Fitting a minibinder to an acidic face of an AIG1-type G domain

The site posed a problem of mixed chemistry: a binder had to cover a few hydrophobic side chains, mostly on two helices, while living alongside several carboxylates and a lysine. The target was an AIG1-type G domain-containing protein from Ovalentaria, and the binder was a helical miniprotein of 63 residues. Every structure and every effect on binding described here came from a prediction model's assessment of the interface, and none was measured.

Target sequence: MPNDFKFFVRLVLLGLSGSGKSAAGNTILGQAMFESNSESFTAATQKCEKKKAMVDGKRVSVVDTPDWFNSEQTPDEVRAQISSCIALSSPGPHAFLLCVPLDQPAKTELQALSALAKVFGPEAVQKHTMVLFTYADRLRESGKAGGKSVEEYIASQRGDLVKLVEKCTDRFHVMEKGQGWRQKKNVAELLEKVEQTVKEAGGQCYSSPAFQEVEDRVRQRQLEIVREKKGIKQETALQAGLVGAWRGGGGKKHYL

Starting binder: MSFIERIRARLRRFRRDLRSSRAAEALERLLRTGKEPTTLREKAEFYQLLRRVEREARRAARR

Structure prediction before any mutation:
């Protein structure tokens, strides 16, 4: 696929329940488009959802995903959500963003990265995944950072988080919530890091056999729907005895 | 803008006010190599030094 980052950015948000994933998606998009449930630890995101906005002159799409690793979902339900994620981010994401809260010990994020590597191949983690640190405000309010920058805090006190960043080839970004230009600048910096990630991966969005298989099935289903509509129109014209009816009956676009 | 360029820009903002600063000199030494840091730990070293410089500059500005 050609490099389309100049005009389009496709992001997939990953993270455990409570990681601030949906709120990070809203911050990236610059508006509240995902439901963010601060009162419940029931997974607020039950199914993959895609939202889009213009951000920094690019069409940015964000796919929010459920917490696949602490859910009560069956393996079949998880596979269905993985398939949905692949379809929603077609032809492939420019980056996977693993949301990790700064104010809590790491839990199963390493296992989540291992599972991502098993599902999408090791290059998905090594070349296309970035750690997205959330809740910097809560960290600062807690006093645990002691006036240090987030990077200093992580390097000196959070070996668990250093491990996560190292697994993602030292790709990370610290989300900063706020109003006005500071939040917009922080998001623009994130998009610059995503662009650099794509460049270092050879200038292409992530692509794998799994993504190609889902893309092929979506195309085949679209073709089946077109064929079924043609068959219905042809049958109706034959029943009515009108040869020209199928020519004039299409008010809608056909999708390929 | 590269990481090194961003740190240089922030240091220039305060350097004129700090005639003798070990933190500023150490940061300048790291910047002189021109090597872009690639790891979180490497970046943290730059931020640690920059934070010391900024704190010294704030103290100097209050006088």
């Amino acid at each position: 696929m050609p490099n389309d980052f100049k005009f389009f950015v496709r992001l997939v948000l990953l993270g455990l329940s409570g990681s601030g994933k949906s709120a990070a998606g809203n911050t990236i998009l610059g508006q509240a488009m995902f439901e963010s449930n601060s009162e419940s630890f029931t997974a607020a995101t039950q199914k993959c959802e895609k939202k889009k906005a213009m951000v920094d002159g690019k069409r940015v799409s964000v796919v929010d995903t459920p917490d696949w690793f602490n859910s009560e979902q069956t393996p079949d339900e998880v596979r269905a959500q993985i398939s949905s994620c692949i379809a929603l981010s077609s032809p492939g994401p420019h980056a996977f963003l693993l949301c990790v809260p700064l104010d809590q010990p790491a839990k199963t994020e390493l296992q989540a990265l291992s599972a991502l590597a098993k599902v999408f191949g090791p290059e998905a983690v090594q070349k296309h995944t970035m750690v997205l640190f959330t809740y910097a405000d809560r960290l600062r309010e807690s006093g645990k950072a002691g006036g240090k920058s987030v990077e200093e805090y992580i390097a000196s006190q959070r070996g668990d988080l250093v491990k996560l960043v190292e697994k993602c080839t030292d790709r990370f970004h610290v989300m900063e919530k706020g109003q006005g230009w500071r939040q917009k600048k922080n998001v623009a910096e994130l998009l610059e890091k995503v662009e650099q990630t794509v460049k270092e991966a050879g200038g292409q969005c992530y692509s794998s056999p799994a993504f190609q298989e889902v893309e092929d099935r979506v195309r085949q289903r679209q073709l089946e729907i077109v064929r079924e509509k043609k068959g219905i129109k042809q049958e109706t014209a034959l029943q009515a005895g009108l040869v020209g009816a199928w020519r004039g009956g299409g008010g809608k676009k056909h999708y390929l | 803008m590269s990481f090194i360029e961003r740190i240089r820009a922030r240091l220039r903002r305060f350097r004129r006010d700090l005639r003798s600063s070990r933190a500023a000199e150490a940061l300048e030494r790291l910047l002189r190599t021109g090597k872009e840091p690639t790891t979180l730990r490497e970046k943290a070293e730059f931020y640690q030094l920059l934070r010391r410089v900024e704190r010294e500059a704030r103290r100097a500005a209050r006088r």

The binder met the target mainly through its third helix. Each mutant was made from, and compared with, the best design so far, called the working design.

The first edit was Leu40Met. The binder's Leu40 lay against target Ile154, Ala155, Val165 and Phe172. The predicted effect was strongly negative, and the model could not place the mutant reliably. Methionine is also hydrophobic, so the patch probably needed leucine's compact, branched shape as well as its nonpolar character.

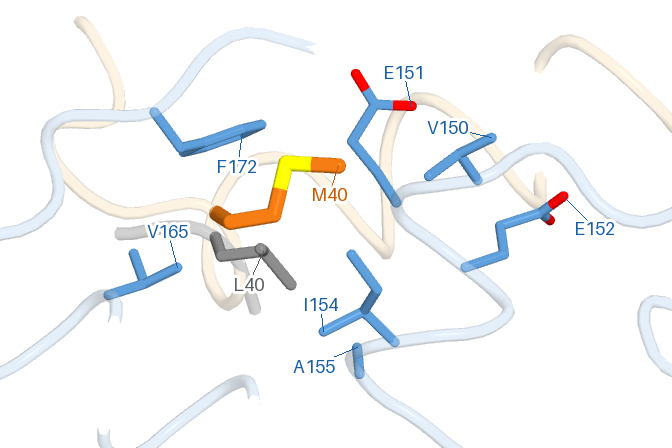
Leu40Met overlaid on the earlier pose near target Ile154, Ala155, Val165 and Phe172, with the old side chain gray, the new one orange and target residues blue. Dashes in these pictures mark polar contacts in a single prediction; the text counts only contacts that most of the models share.

Arg19Pro changed a binder loop residue that had no lasting contact with the target. Predicted binding was stronger, and this became the working design. The proline made no contact either, so the interface offered no direct explanation, although proline restricts the backbone and may have steadied the loop.

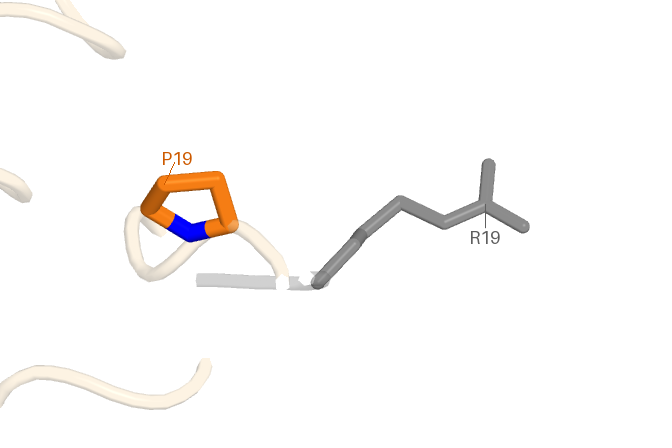
Arg19Pro, with no target residue near enough to draw.

Next came Leu40Arg. In the working design, the leucine also touched target Glu151 and made a backbone hydrogen bond with Asp170. The edit was predicted to be severely damaging, leaving no dependable pose. Acidic neighbors were available, but they presumably could not repay the cost of putting a long, charged side chain on the hydrophobic patch.

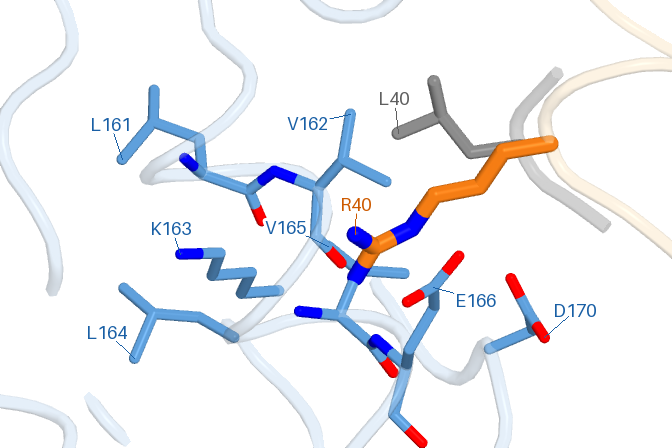
Leu40Arg overlaid on the earlier pose near target Val162, Val165, Glu166 and Asp170.

Arg10Asp reversed a charge in the binder's first helix, where the arginine had no steady partner on the target. Predicted binding was weaker. The aspartate found no partner, while binder Ala44 lost touch with target Glu151 and binder Gln48 lost its backbone hydrogen bond with Glu152. Longer-range repulsion from this acidic face was a possible cause.

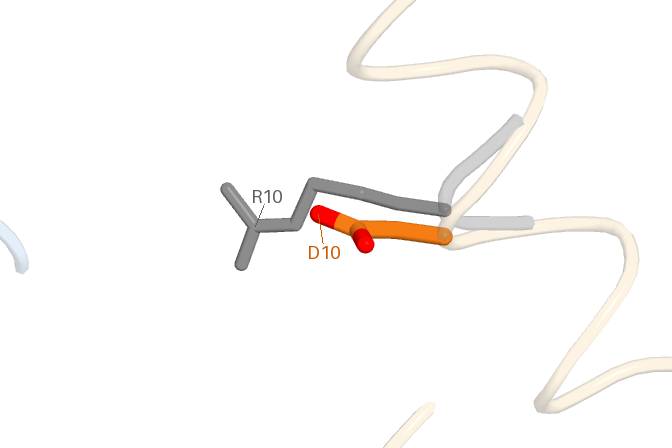
Arg10Asp, with no target residue within drawing range.

One mutant combined Leu40Arg, Arg51Glu and Ala60Val. Leu40 covered the hydrophobic patch, Arg51 lay against target Lys148 and formed a salt bridge with Glu152, and Ala60 was clear of the interface. The predicted effect was strongly negative, with no trustworthy placement. Leu40Arg had done as much alone, so the result said little about the other two edits.

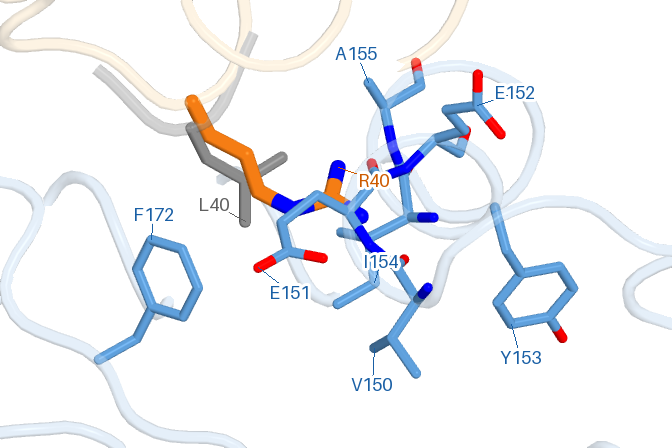
Leu40Arg from the combined mutant, overlaid on the earlier pose near target Glu151, Ile154, Ala155 and Phe172.

Ala44Asp replaced a binder methyl group that sat against target Glu151 and Glu152. It was predicted to be damaging. The pose shifted, leaving the aspartate against target Ala155. Binder Arg10 and Lys43 gained salt bridges with Glu152 and Glu151, respectively, but Leu40 lost Ile154 and its hydrogen bond with Asp170, and Lys43 left Phe172. A carboxylate probably could not sit comfortably so close to two others.

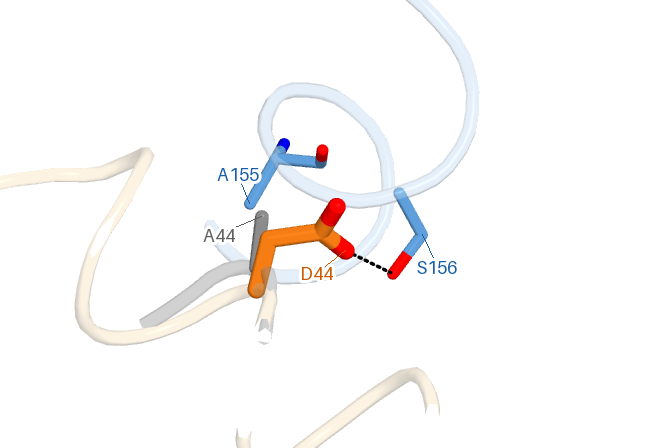
Ala44Asp beside target Ala155 and Ser156, with the old binder overlaid on the new pose.

In Arg41Tyr, the binder arginine being replaced touched target Val162 and hydrogen-bonded to the backbone of Ala155. The predicted effect was negative. Tyrosine rested on both residues but did not make that hydrogen bond, and the Leu40 bond with target Asp170 and the Ala44 contact with Glu151 also disappeared. Aromatic packing was apparently a poor exchange for arginine's flexible, positively charged hydrogen-bond donor.

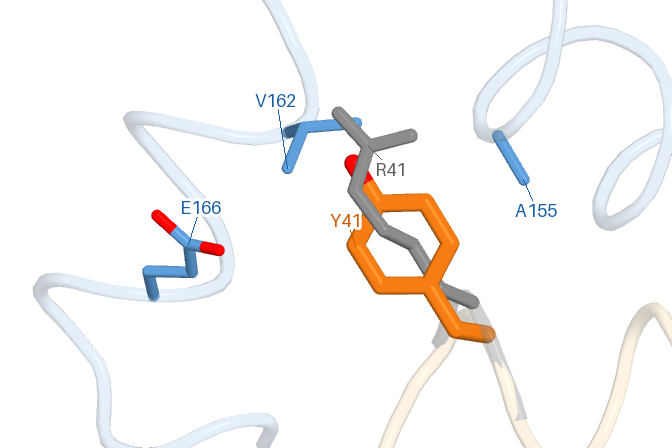
Arg41Tyr with target Ala155, Val162 and Glu166.

Thr39Asn, Tyr47Asp and Gln48Arg were then made together. Thr39 touched target Asp170, Tyr47 spread across Ser149, Glu151 and Glu152, and Gln48 met Glu152 through packing and a backbone hydrogen bond. Predicted binding was weaker. Asn39 kept Asp170, and Arg48 kept the packing without the bond. Asp47 hydrogen-bonded to Ser149 but brought its charge close to Glu151. Binder Leu40 also lost Val165 and its bond with Asp170, and Ala44 lost Glu152. Repulsion at position 47 was a plausible cause, though this mutant could not separate the three edits.

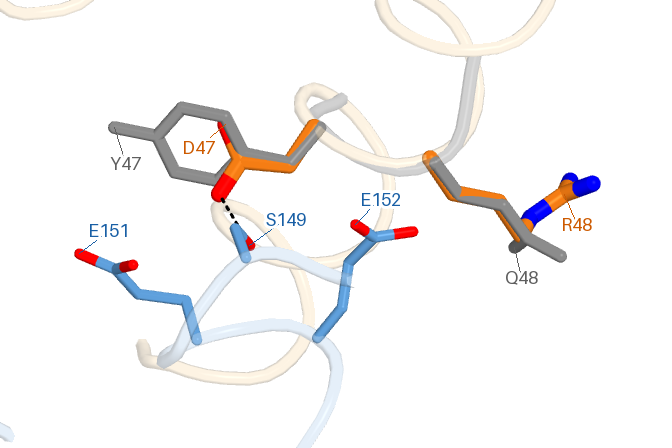
Tyr47Asp and Gln48Arg with target Ser149, Glu151 and Glu152.

Leu40Glu substituted an acid for the leucine lying on target Glu151, Ile154, Ala155, Val165 and Phe172. Predicted binding was far weaker, and no convincing complex emerged. Burying a carboxylate is costly, and target Glu151 and Asp170 would likely have added repulsion.

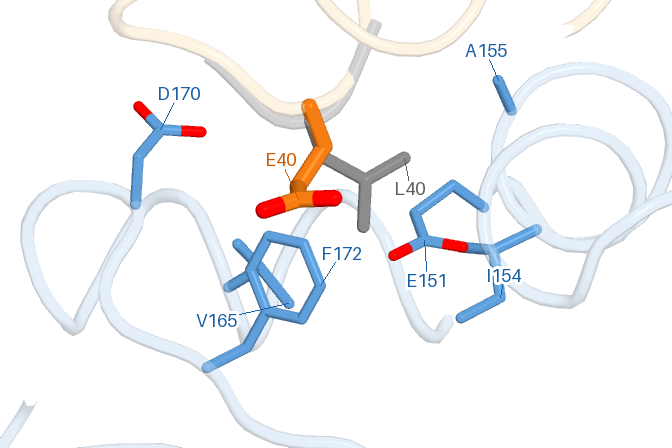
Leu40Glu overlaid on the earlier pose among target Glu151, Ile154, Val165, Asp170 and Phe172.

Leu40His offered the same target residues a ring in place of the leucine. This was predicted to be highly damaging, and the binder's position became uncertain. A flat, polar imidazole presumably matched neither the shape nor the chemistry of the patch.

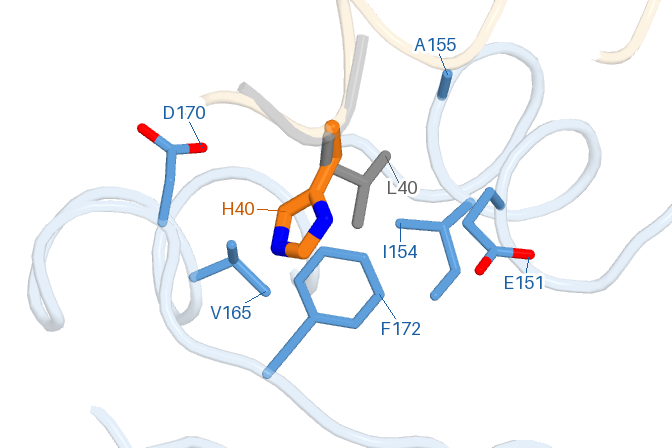
Leu40His overlaid on the earlier pose among target Ile154, Ala155, Val165 and Phe172.

Gln48Arg was then made alone, at the binder glutamine that packed against target Glu152 and shared a backbone hydrogen bond with it. The edit was predicted to be advantageous and joined Arg19Pro in the working design. Arginine kept both interactions, while binder Leu40 lost its contact with Glu151. No new salt bridge appeared, so the gain may have reflected general attraction to the acidic surface. It also suggested that the earlier triple mutant had suffered from Thr39Asn, Tyr47Asp or the combination.

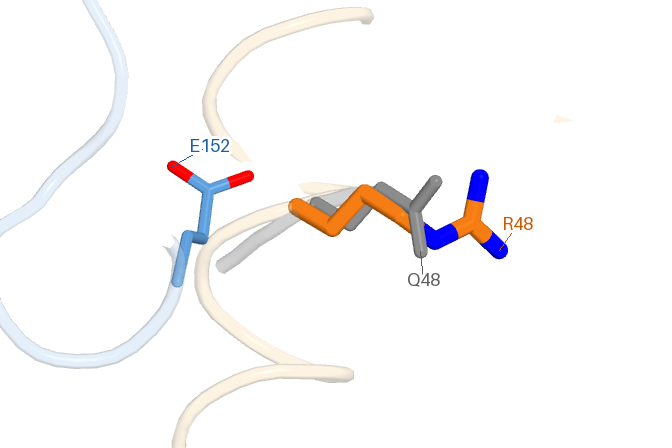
Gln48Arg beside target Glu152.

Arg51Lys kept the charge of the binder residue that touched target Lys148 and formed a salt bridge with Glu152. The predicted effect was strongly negative, and the model found no reliable arrangement. Positive charge alone was evidently insufficient here, but with no new contacts to inspect, the size of the loss remained unexplained.

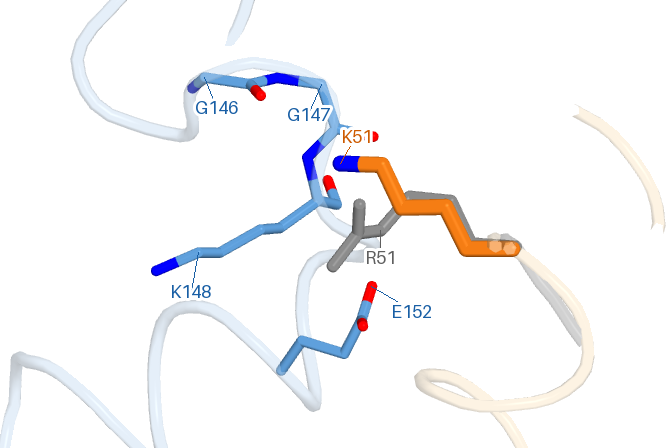
Arg51Lys overlaid on the earlier pose near target Lys148 and Glu152.

Leu40Arg was tried on the updated working design, where the leucine still lay on target Ile154, Ala155, Val165 and Phe172 and hydrogen-bonded with Asp170. Predicted binding was again far weaker, without a credible pose. Having arginine at binder position 48 seemed to do nothing to ease the mismatch at 40.

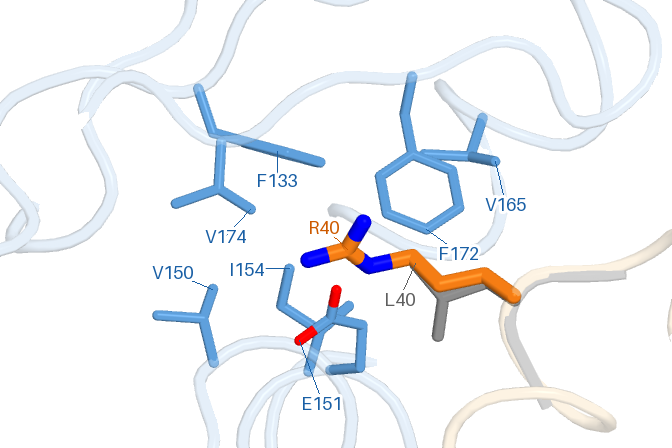
Leu40Arg overlaid on the earlier pose near target Glu151, Ile154, Val165 and Phe172.

Thr39Glu, Leu40Gln and Lys43Arg altered three neighboring binder residues, which touched target Asp170, the hydrophobic patch and Phe172, respectively. The set was predicted to be severely damaging and could not be placed with any assurance. Given the other substitutions at 40, losing leucine was the likeliest cause, although Glu39 might also have been repelled by Asp170.

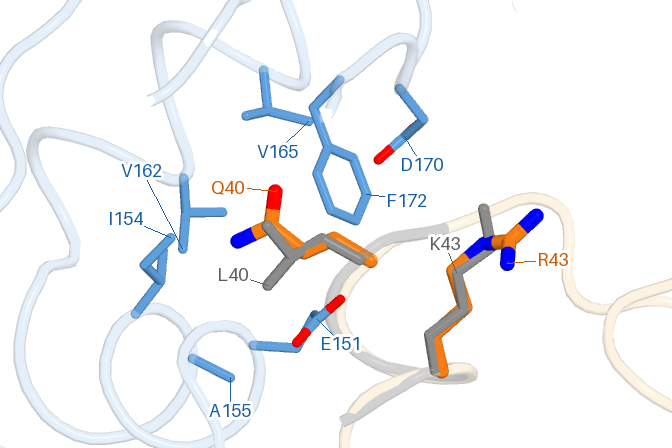
Leu40Gln and Lys43Arg overlaid on the earlier pose near target Ile154, Val165, Asp170 and Phe172.

Another mutant carried Phe14Ala, Arg51Glu and Arg52Glu. Of the old binder residues, only Arg51 steadily engaged the target, at Lys148 and Glu152. The predicted effect was positive, and all three edits were kept. The pose shifted, and Glu51 formed a salt bridge with target Lys148 and a hydrogen bond with Ser156, despite lying near the like charge of Glu152. Ala14 and Glu52 made no lasting contacts.

Elsewhere, binder Arg10 gained a salt bridge with target Glu152, Arg41 reached Glu166, Leu40 exchanged Ile154 for Val162, and Arg6 lost its contacts with Glu189 and Glu192. Position 51 had thus switched charged partners, with Arg10 taking over its old one. That rearrangement may have supplied the gain, but no single edit could be credited.

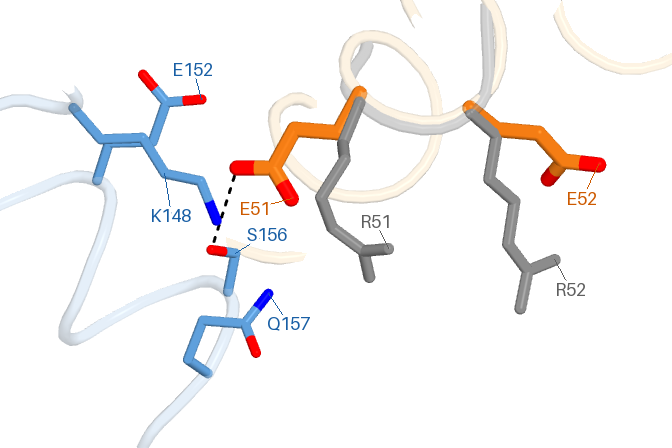
Arg51Glu and Arg52Glu near target Lys148, Glu152, Ser156 and Gln157, with the old binder overlaid on the new pose.

This mutant was the best design overall, carrying Phe14Ala, Arg19Pro, Gln48Arg, Arg51Glu and Arg52Glu. Its interface was modelled with confidence, and its predicted binding was far stronger than that of the starting binder.

Final binder: MSFIERIRARLRRARRDLPSSRAAEALERLLRTGKEPTTLREKAEFYRLLEEVEREARRAARR

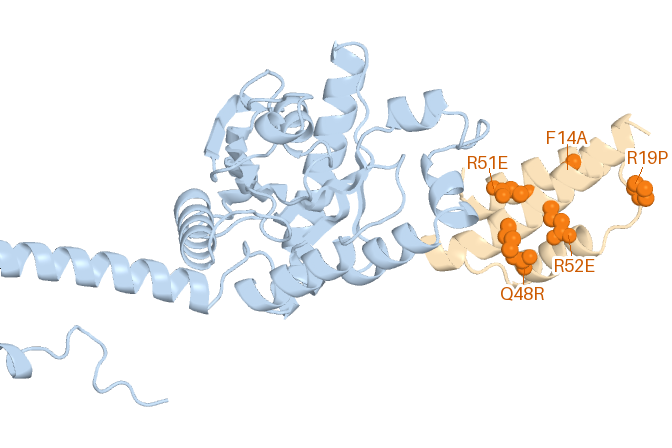
The whole final complex, with the target pale blue, the binder pale orange and side chains that differ from the start shown as orange spheres.

Above all, the predictions favored leucine at binder position 40, which finished against target Glu151, Val162, Val165 and Phe172. Every replacement tried there, even methionine, cost the binder a reliable pose. Around it they favored a small alanine at 44, against target Ala155, and positive side chains facing the acids: binder Arg10 with Glu152, Arg41 with Glu166 and Lys43 with Glu151. Thr39 on target Asp170 and Tyr47, finally hydrogen-bonded to Glu151, were retained, though neither was tested alone. Proline at 19 and arginine at 48 each helped in the model without being final contacts.

The substitutions to avoid, on these predictions, were aspartate at 10 or 44 and probably at 47, tyrosine at 41, and lysine at 51. Negative charge at the interface was favored only at 51, alongside Phe14Ala and Arg52Glu, where a glutamate could pair with target Lys148 and Ser156.